The target was a GNAT family N-acetyltransferase, or possibly one domain of it, and the binder was a 116-residue nanobody. The site consisted mainly of exposed strands, bordered by helices and a short loop.

Target sequence: MANAPASIREGTRPGDLGAVAALHGVLYTREYGMDATMEAYVAAGLADLWLAWARDGTHDAGRLWVADLDGEVVGATGLTRGDEAPGWYQLRWVVLDPRARGHGLGRALFEAAMAEARTRDAAGVYLWTIAGLEAAHHLYKSAGFRLTHSEPARKWGVEAVEQRMELAL

Starting nanobody: EVQLVESGGGLVQAGGSLRLSCAASGSTVSKHTTGWYRQAPGKQRVVVASIQPDGEAVYSNSVKGRFTISRDNAKNTVYLQMNSLKPEDTAVYYCWLYEPGKGTYWGQGTQVTVSS

Modelled complex:
Amino acid sequence: MANAPASIREGTRPGDLGAVAALHGVLYTREYGMDATMEAYVAAGLADLWLAWARDGTHDAGRLWVADLDGEVVGATGLTRGDEAPGWYQLRWVVLDPRARGHGLGRALFEAAMAEARTRDAAGVYLWTIAGLEAAHHLYKSAGFRLTHSEPARKWGVEAVEQRMELAL
Amino acid sequence: EVQLVESGGGLVQAGGSLRLSCAASGSTVSKHTTGWYRQAPGKQRVVVASIQPDGEAVYSNSVKGRFTISRDNAKNTVYLQMNSLKPEDTAVYYCWLYEPGKGTYWGQGTQVTVSS
Repeated sequence: MANAPASIREGTRPGDLGAVAALHGVLYTREYGMDATMEAYVAAGLADLWLAWARDGTHDAGRLWVADLDGEVVGATGLTRGDEAPGWYQLRWVVLDPRARGHGLGRALFEAAMAEARTRDAAGVYLWTIAGLEAAHHLYKSAGFRLTHSEPARKWGVEAVEQRMELAL
Repeated sequence: EVQLVESGGGLVQAGGSLRLSCAASGSTVSKHTTGWYRQAPGKQRVVVASIQPDGEAVYSNSVKGRFTISRDNAKNTVYLQMNSLKPEDTAVYYCWLYEPGKGTYWGQGTQVTVSS
């Protein structure tokens, strides 16, 4: 059976949780020196999402999309119901392997999540990120997200600038 | 080595204005997120404003509408224009610059005192 080339799919298969958590752990450690707590936070959040699906029998809690390149998970984006304001959703677990650049996969992942937010009639979408992730920031800004918080902080064993961006829909 | 030198602090009456400057060397202000913190007597440092490489700025609610962060790339300098000053703005103001993967660098601070 021929493997699909680069593609986006829902991240619901056995092994997807672990692959996405590992991407965060490996790539953020390699590129930014982050410690194991980054991978742990991602794994815990994804586990909560999987268990909510099993408990609820629906995807009300949120959805995950993964990028598949040559049969390997190389990126992800998720959208979960936010807990800060009614009708707001959070964009989460954004990651893309550098090997996957040049295929439009980061944009495709982001667009899948935003389409889901609109299907749910979201009042808005927010995200937490760090300064220096320039490709991601450019994508968010181009879609109309605006910075609402930016502050030096120590996170995941490194000094960072923790940032929040928002888009009202 | 990255060095940040603040200037422009002083004593000013409530309702007045000051412009703080932060001259950077060893790093490029236009390529990094930079900003200002302040520390009032007996308080912890709190964020005031920041500016992204693309020029987008964000402000704390206590200063929004009164303060403006900007930069002059040719002089490698970040500014904080402070208008409509209040006594509660009295603090030491610190410039900061963030280099991803390396950390955050801080200036020595400049005192701003607003009299009633």

All structures and binding outcomes described here were computed, and none came from an experiment. Numbering is sequential along each chain rather than by antibody convention, and every mutation was in the binder.

At the start, the binder's CDR2 lay along target L147 to S150 and paired two acidic residues with target K141. Binder framework residues Y37, V47 and W106 covered target E151 and P152, while CDR3 reached target A131 and E159 to V161. This design was the initial running best, and each step was built on and compared with the running best of the time.

The first step, W96T in CDR3, was predicted to impair binding severely. Tryptophan had rested against target P152 and V161, whereas the variant could not be docked reliably. Threonine was probably too small to cover this nonpolar patch.

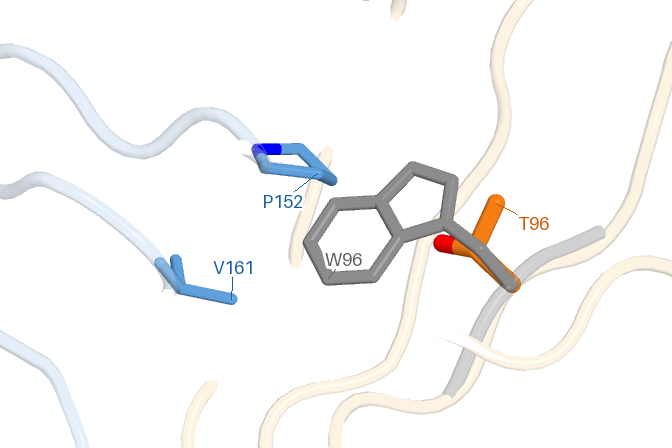
W96T overlaid on the earlier pose near target P152 and V161, with the old side chain gray, the new one orange and target residues blue. Here and below, any dashes link polar atoms that lie close in one sampled model; some don't hold up in repeat predictions, and the text doesn't count them.

With S50N in CDR2, predicted affinity decreased. Serine had hydrogen-bonded to target S150. Asparagine did too, adding a backbone bond and closer contact, but binder V58 lost target T148 and binder T104 lost target P152. The larger side chain may have gained locally by shifting the interface.

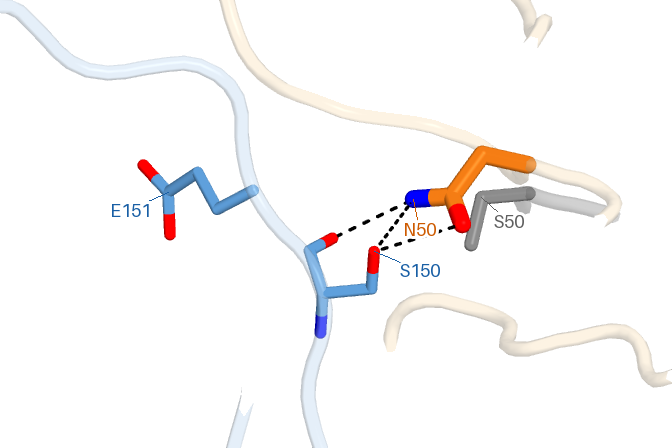
S50N beside target S150 and E151.

S50K+Y98W was computed to be highly unfavorable. The serine's bond to target S150 and the CDR3 tyrosine's contacts with target A131, A160 and V161 gave way to an uncertain binding mode. Both replacements added bulk, and either could have been responsible.

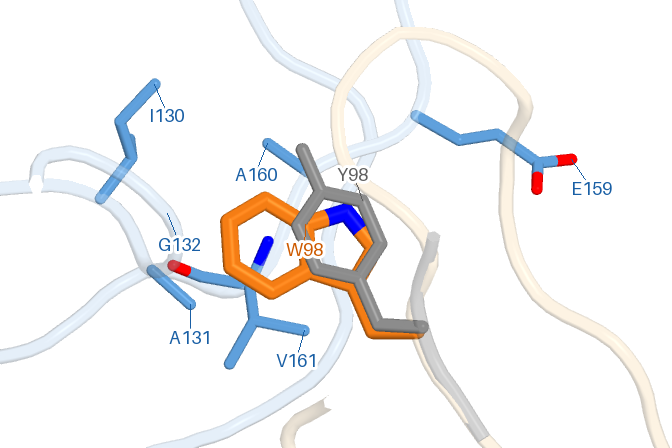
Y98W overlaid on the earlier pose among target I130 to G132 and E159 to V161.

S50I was predicted to bind far worse and yielded no dependable complex. Isoleucine could not supply serine's hydrogen bond to target S150, and its branched side chain may have crowded the spot.

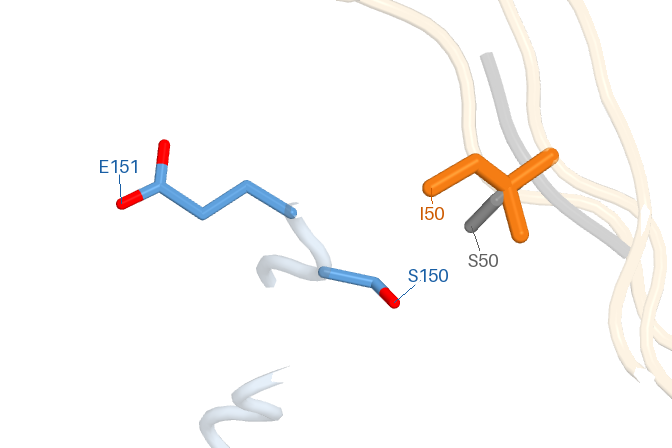
S50I next to target S150 and E151.

For T33S+E56N, predicted affinity decreased sharply. Binder T33, in CDR1, had only grazed the target, but E56, in CDR2, had formed a salt bridge with target K141 and a hydrogen bond to the backbone of target L147. The variant's placement was unresolved. Losing the charge was a plausible cause, though neither mutation was tested alone.

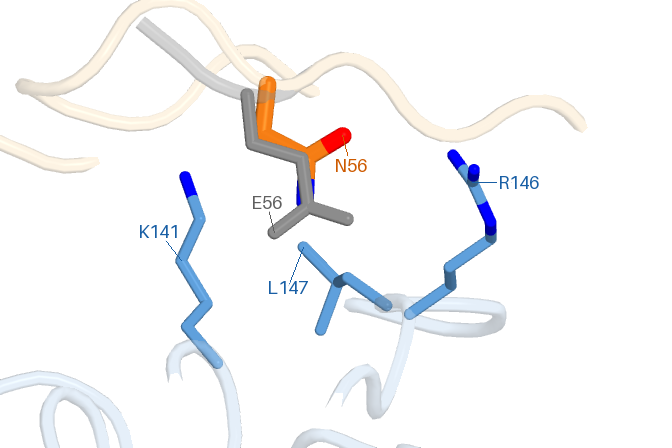
E56N near target K141, R146 and L147.

D54E+Y98F was predicted to be damaging. In CDR2, glutamate kept aspartate's charge but lost its salt bridge to target K141, and binder E56 no longer nestled against that lysine. Phenylalanine preserved tyrosine's contacts and also met target E159. This suggested that the acid's length mattered, although the missing tyrosine hydroxyl could have contributed.

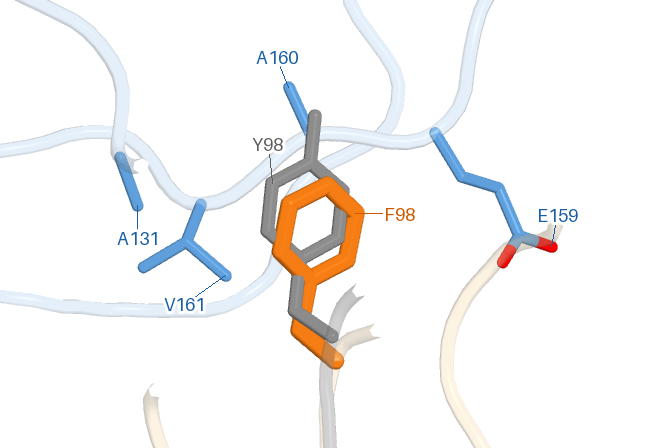
Y98F with target A131 and E159 to V161.

The next step, S50Q+T104S, was predicted to impair binding greatly. Like asparagine, glutamine added a backbone bond to target S150. In CDR3, serine gained a hydrogen bond to target E159 but gave up threonine's contact with target P152. Meanwhile, binder Y37 lost its hydrogen bonds to target E151 and the P152 backbone. The new polar contacts apparently could not offset the disturbed framework.

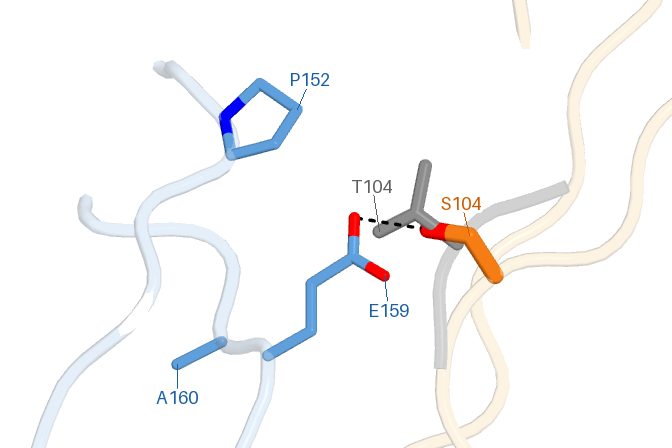
T104S near target P152, E159 and A160.

T33F+D54E was predicted to bind much worse. Phenylalanine made firmer contact than threonine with target A131 and V161, but E54 found no lasting partner in place of target K141. Binder E56 lost its close fit against K141 and its bond to the target L147 backbone, and the hydrogen bonds around target S150 rearranged. Either the ring or the longer acid might have displaced CDR2.

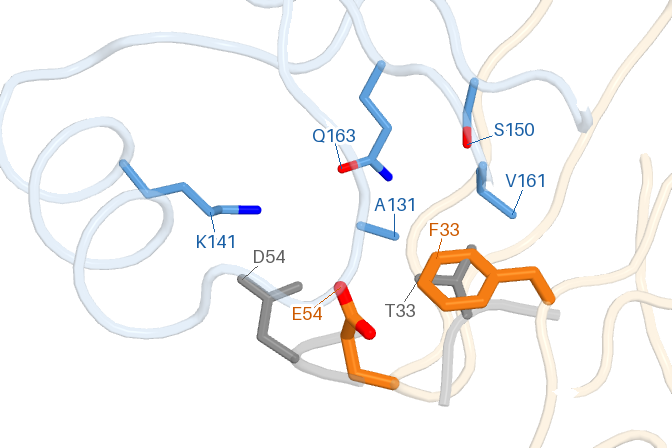
T33F+D54E with target A131, K141, S150, V161 and Q163.

Y98L was computed to be strongly unfavorable, leaving the binding orientation in doubt. Leucine was nonpolar, but probably lacked the reach and flat face with which tyrosine had spanned target A131, A160 and V161.

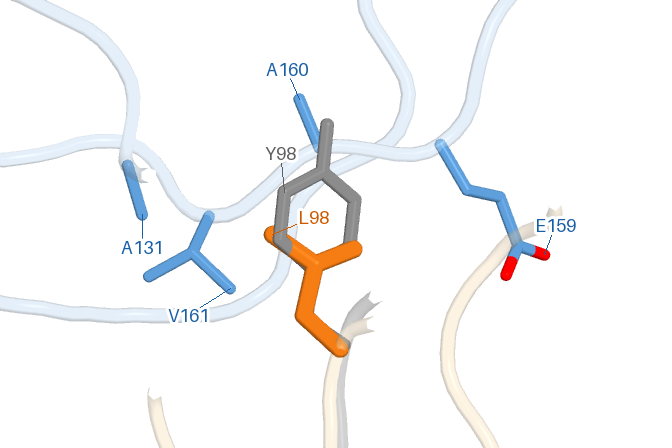
Y98L beside target A131 and E159 to V161.

Predicted affinity decreased steeply with Q52W in CDR2. Glutamine had leaned on target L147 and hydrogen-bonded to target Q163, while the tryptophan variant had no trustworthy fit. The rigid indole may have been too large for the space and poorly placed to replace that bond.

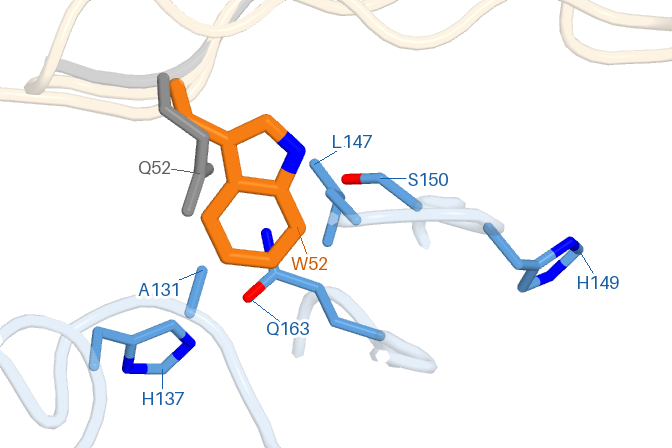
Q52W overlaid on the earlier pose near target L147, H149, S150 and Q163.

P100F in CDR3 was predicted to improve binding. Proline had merely brushed target Y32, A131 and G132, whereas phenylalanine settled against Y32, G132 and L133. Its ring likely buried nonpolar surface that had been underused, and no contacts were lost elsewhere. This design became the running best.

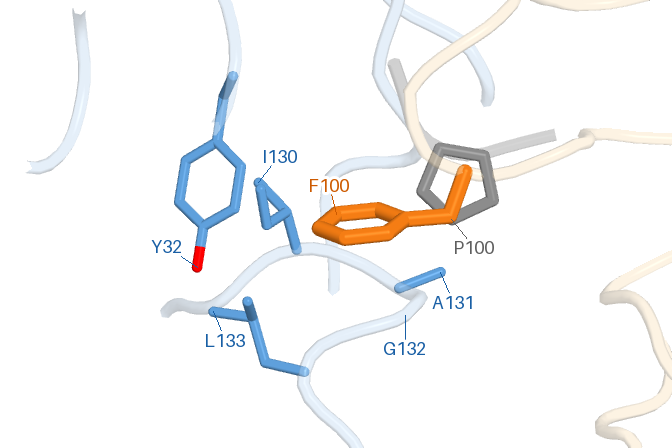
P100F among target Y32 and I130 to L133.

T33V+G101L, added to that design, was predicted to be advantageous. Valine touched the target as lightly as threonine had. In CDR3, leucine reached target Y32, where glycine had made no persistent contact, and binder F100 gained contact with target A131. Binder E56 fitted less closely against target K141 but kept its salt bridge. The enlarged hydrophobic cluster was a likely explanation, although the two mutations were not separated. Both were carried forward in the running best.

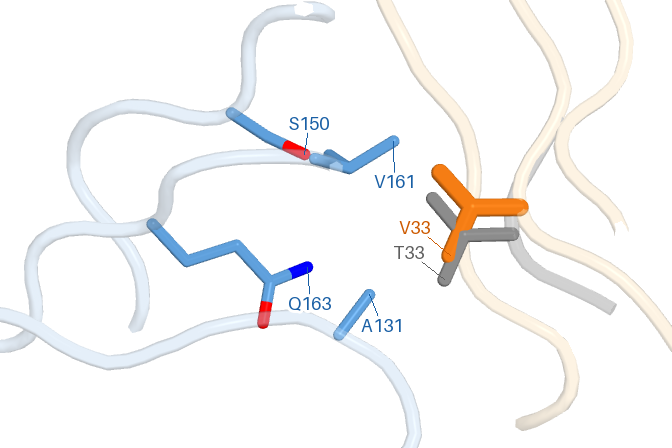
T33V near target A131, S150, V161 and Q163.

E56I+W96A was predicted to be very damaging. Isoleucine gave up the salt bridge to target K141 and the contacts with target L147, while alanine no longer reached target P152. The hydrogen bonds from binder Y37 to target E151 and from binder S50 to target S150 also vanished. Two anchors had been removed together, so their shares remained unknown.

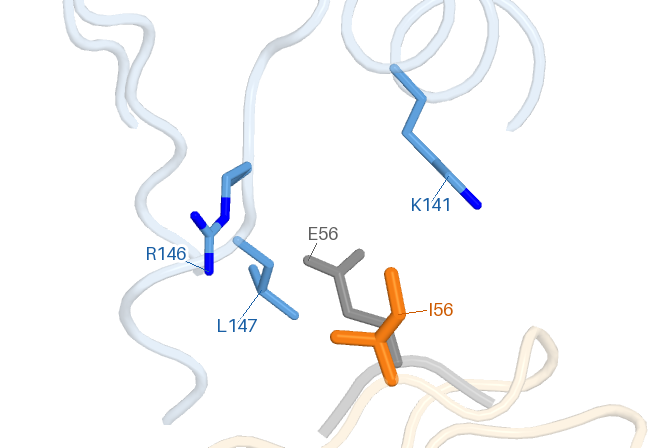
E56I beside target K141, R146 and L147.

With Y98R+L101N, the nanobody was predicted to bind far worse, and no convincing complex emerged. Tyrosine had covered target A131, A160 and V161 and by then also bonded to the target E159 backbone, while leucine had lain against target Y32. Charged and polar replacements presumably suited these largely nonpolar surfaces poorly.

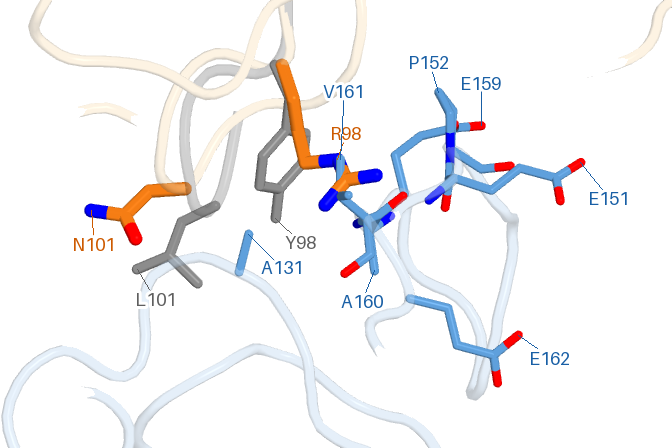
Y98R+L101N overlaid on the earlier pose near target A131, P152 and E159 to V161.

Q52L was computed to be unfavorable. Leucine retained the contact with target L147 but could not hydrogen-bond to target Q163, and binder S50 switched its bond from the side chain to the backbone of target S150. Together with Q52W, this suggested that the position needed glutamine's polar tip.

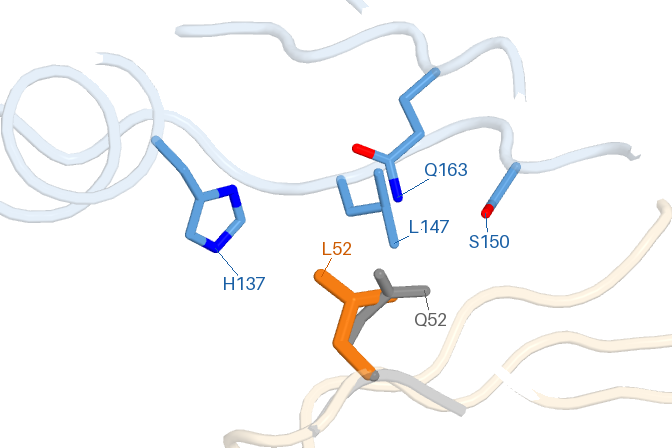
Q52L with target H137, L147, S150 and Q163.

The best design overall carried T33V+P100F+G101L. It had a confidently modelled interface and was predicted to bind far better than the starting nanobody.

Final nanobody: EVQLVESGGGLVQAGGSLRLSCAASGSTVSKHVTGWYRQAPGKQRVVVASIQPDGEAVYSNSVKGRFTISRDNAKNTVYLQMNSLKPEDTAVYYCWLYEFLKGTYWGQGTQVTVSS

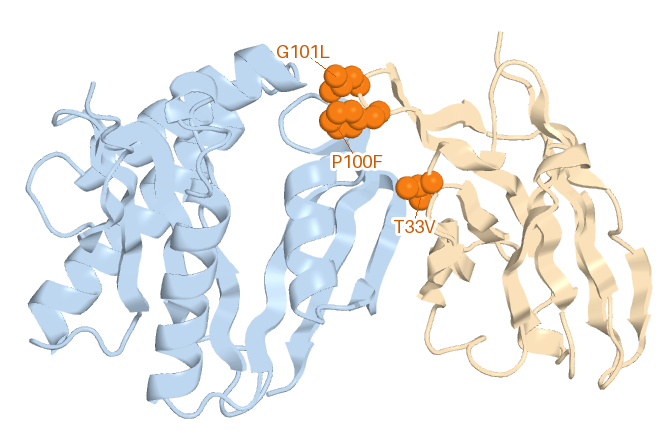
The final complex, with the target pale blue, the binder pale orange and the side chains that differ from the start shown as orange spheres.

The predictions favored a binder that kept its fit along the target's strands and extended nonpolar contact toward target Y32 and A131 to L133, using phenylalanine at binder position 100 and probably leucine at 101. Valine at 33 was compatible with this, but had no demonstrated benefit of its own. CDR3 also called for large aromatics, with W96 over target P152 and Y98 across target A131, A160 and V161.

In CDR2, the predictions favored a small serine at 50 facing target S150, glutamine at 52 for target Q163, and acidic D54 and E56 for target K141. Binder Y37, V47, V58 and W106 were never mutated, but supported the interface from target L147 to P152. They argued against enlarging position 50, shrinking 96, replacing the ring at 98 and putting a hydrophobe at 52. Lengthening D54 or neutralizing E56 also looked risky, though both were tried only alongside other mutations. Extra hydrogen bonds brought no predicted gain when established contacts were lost with them.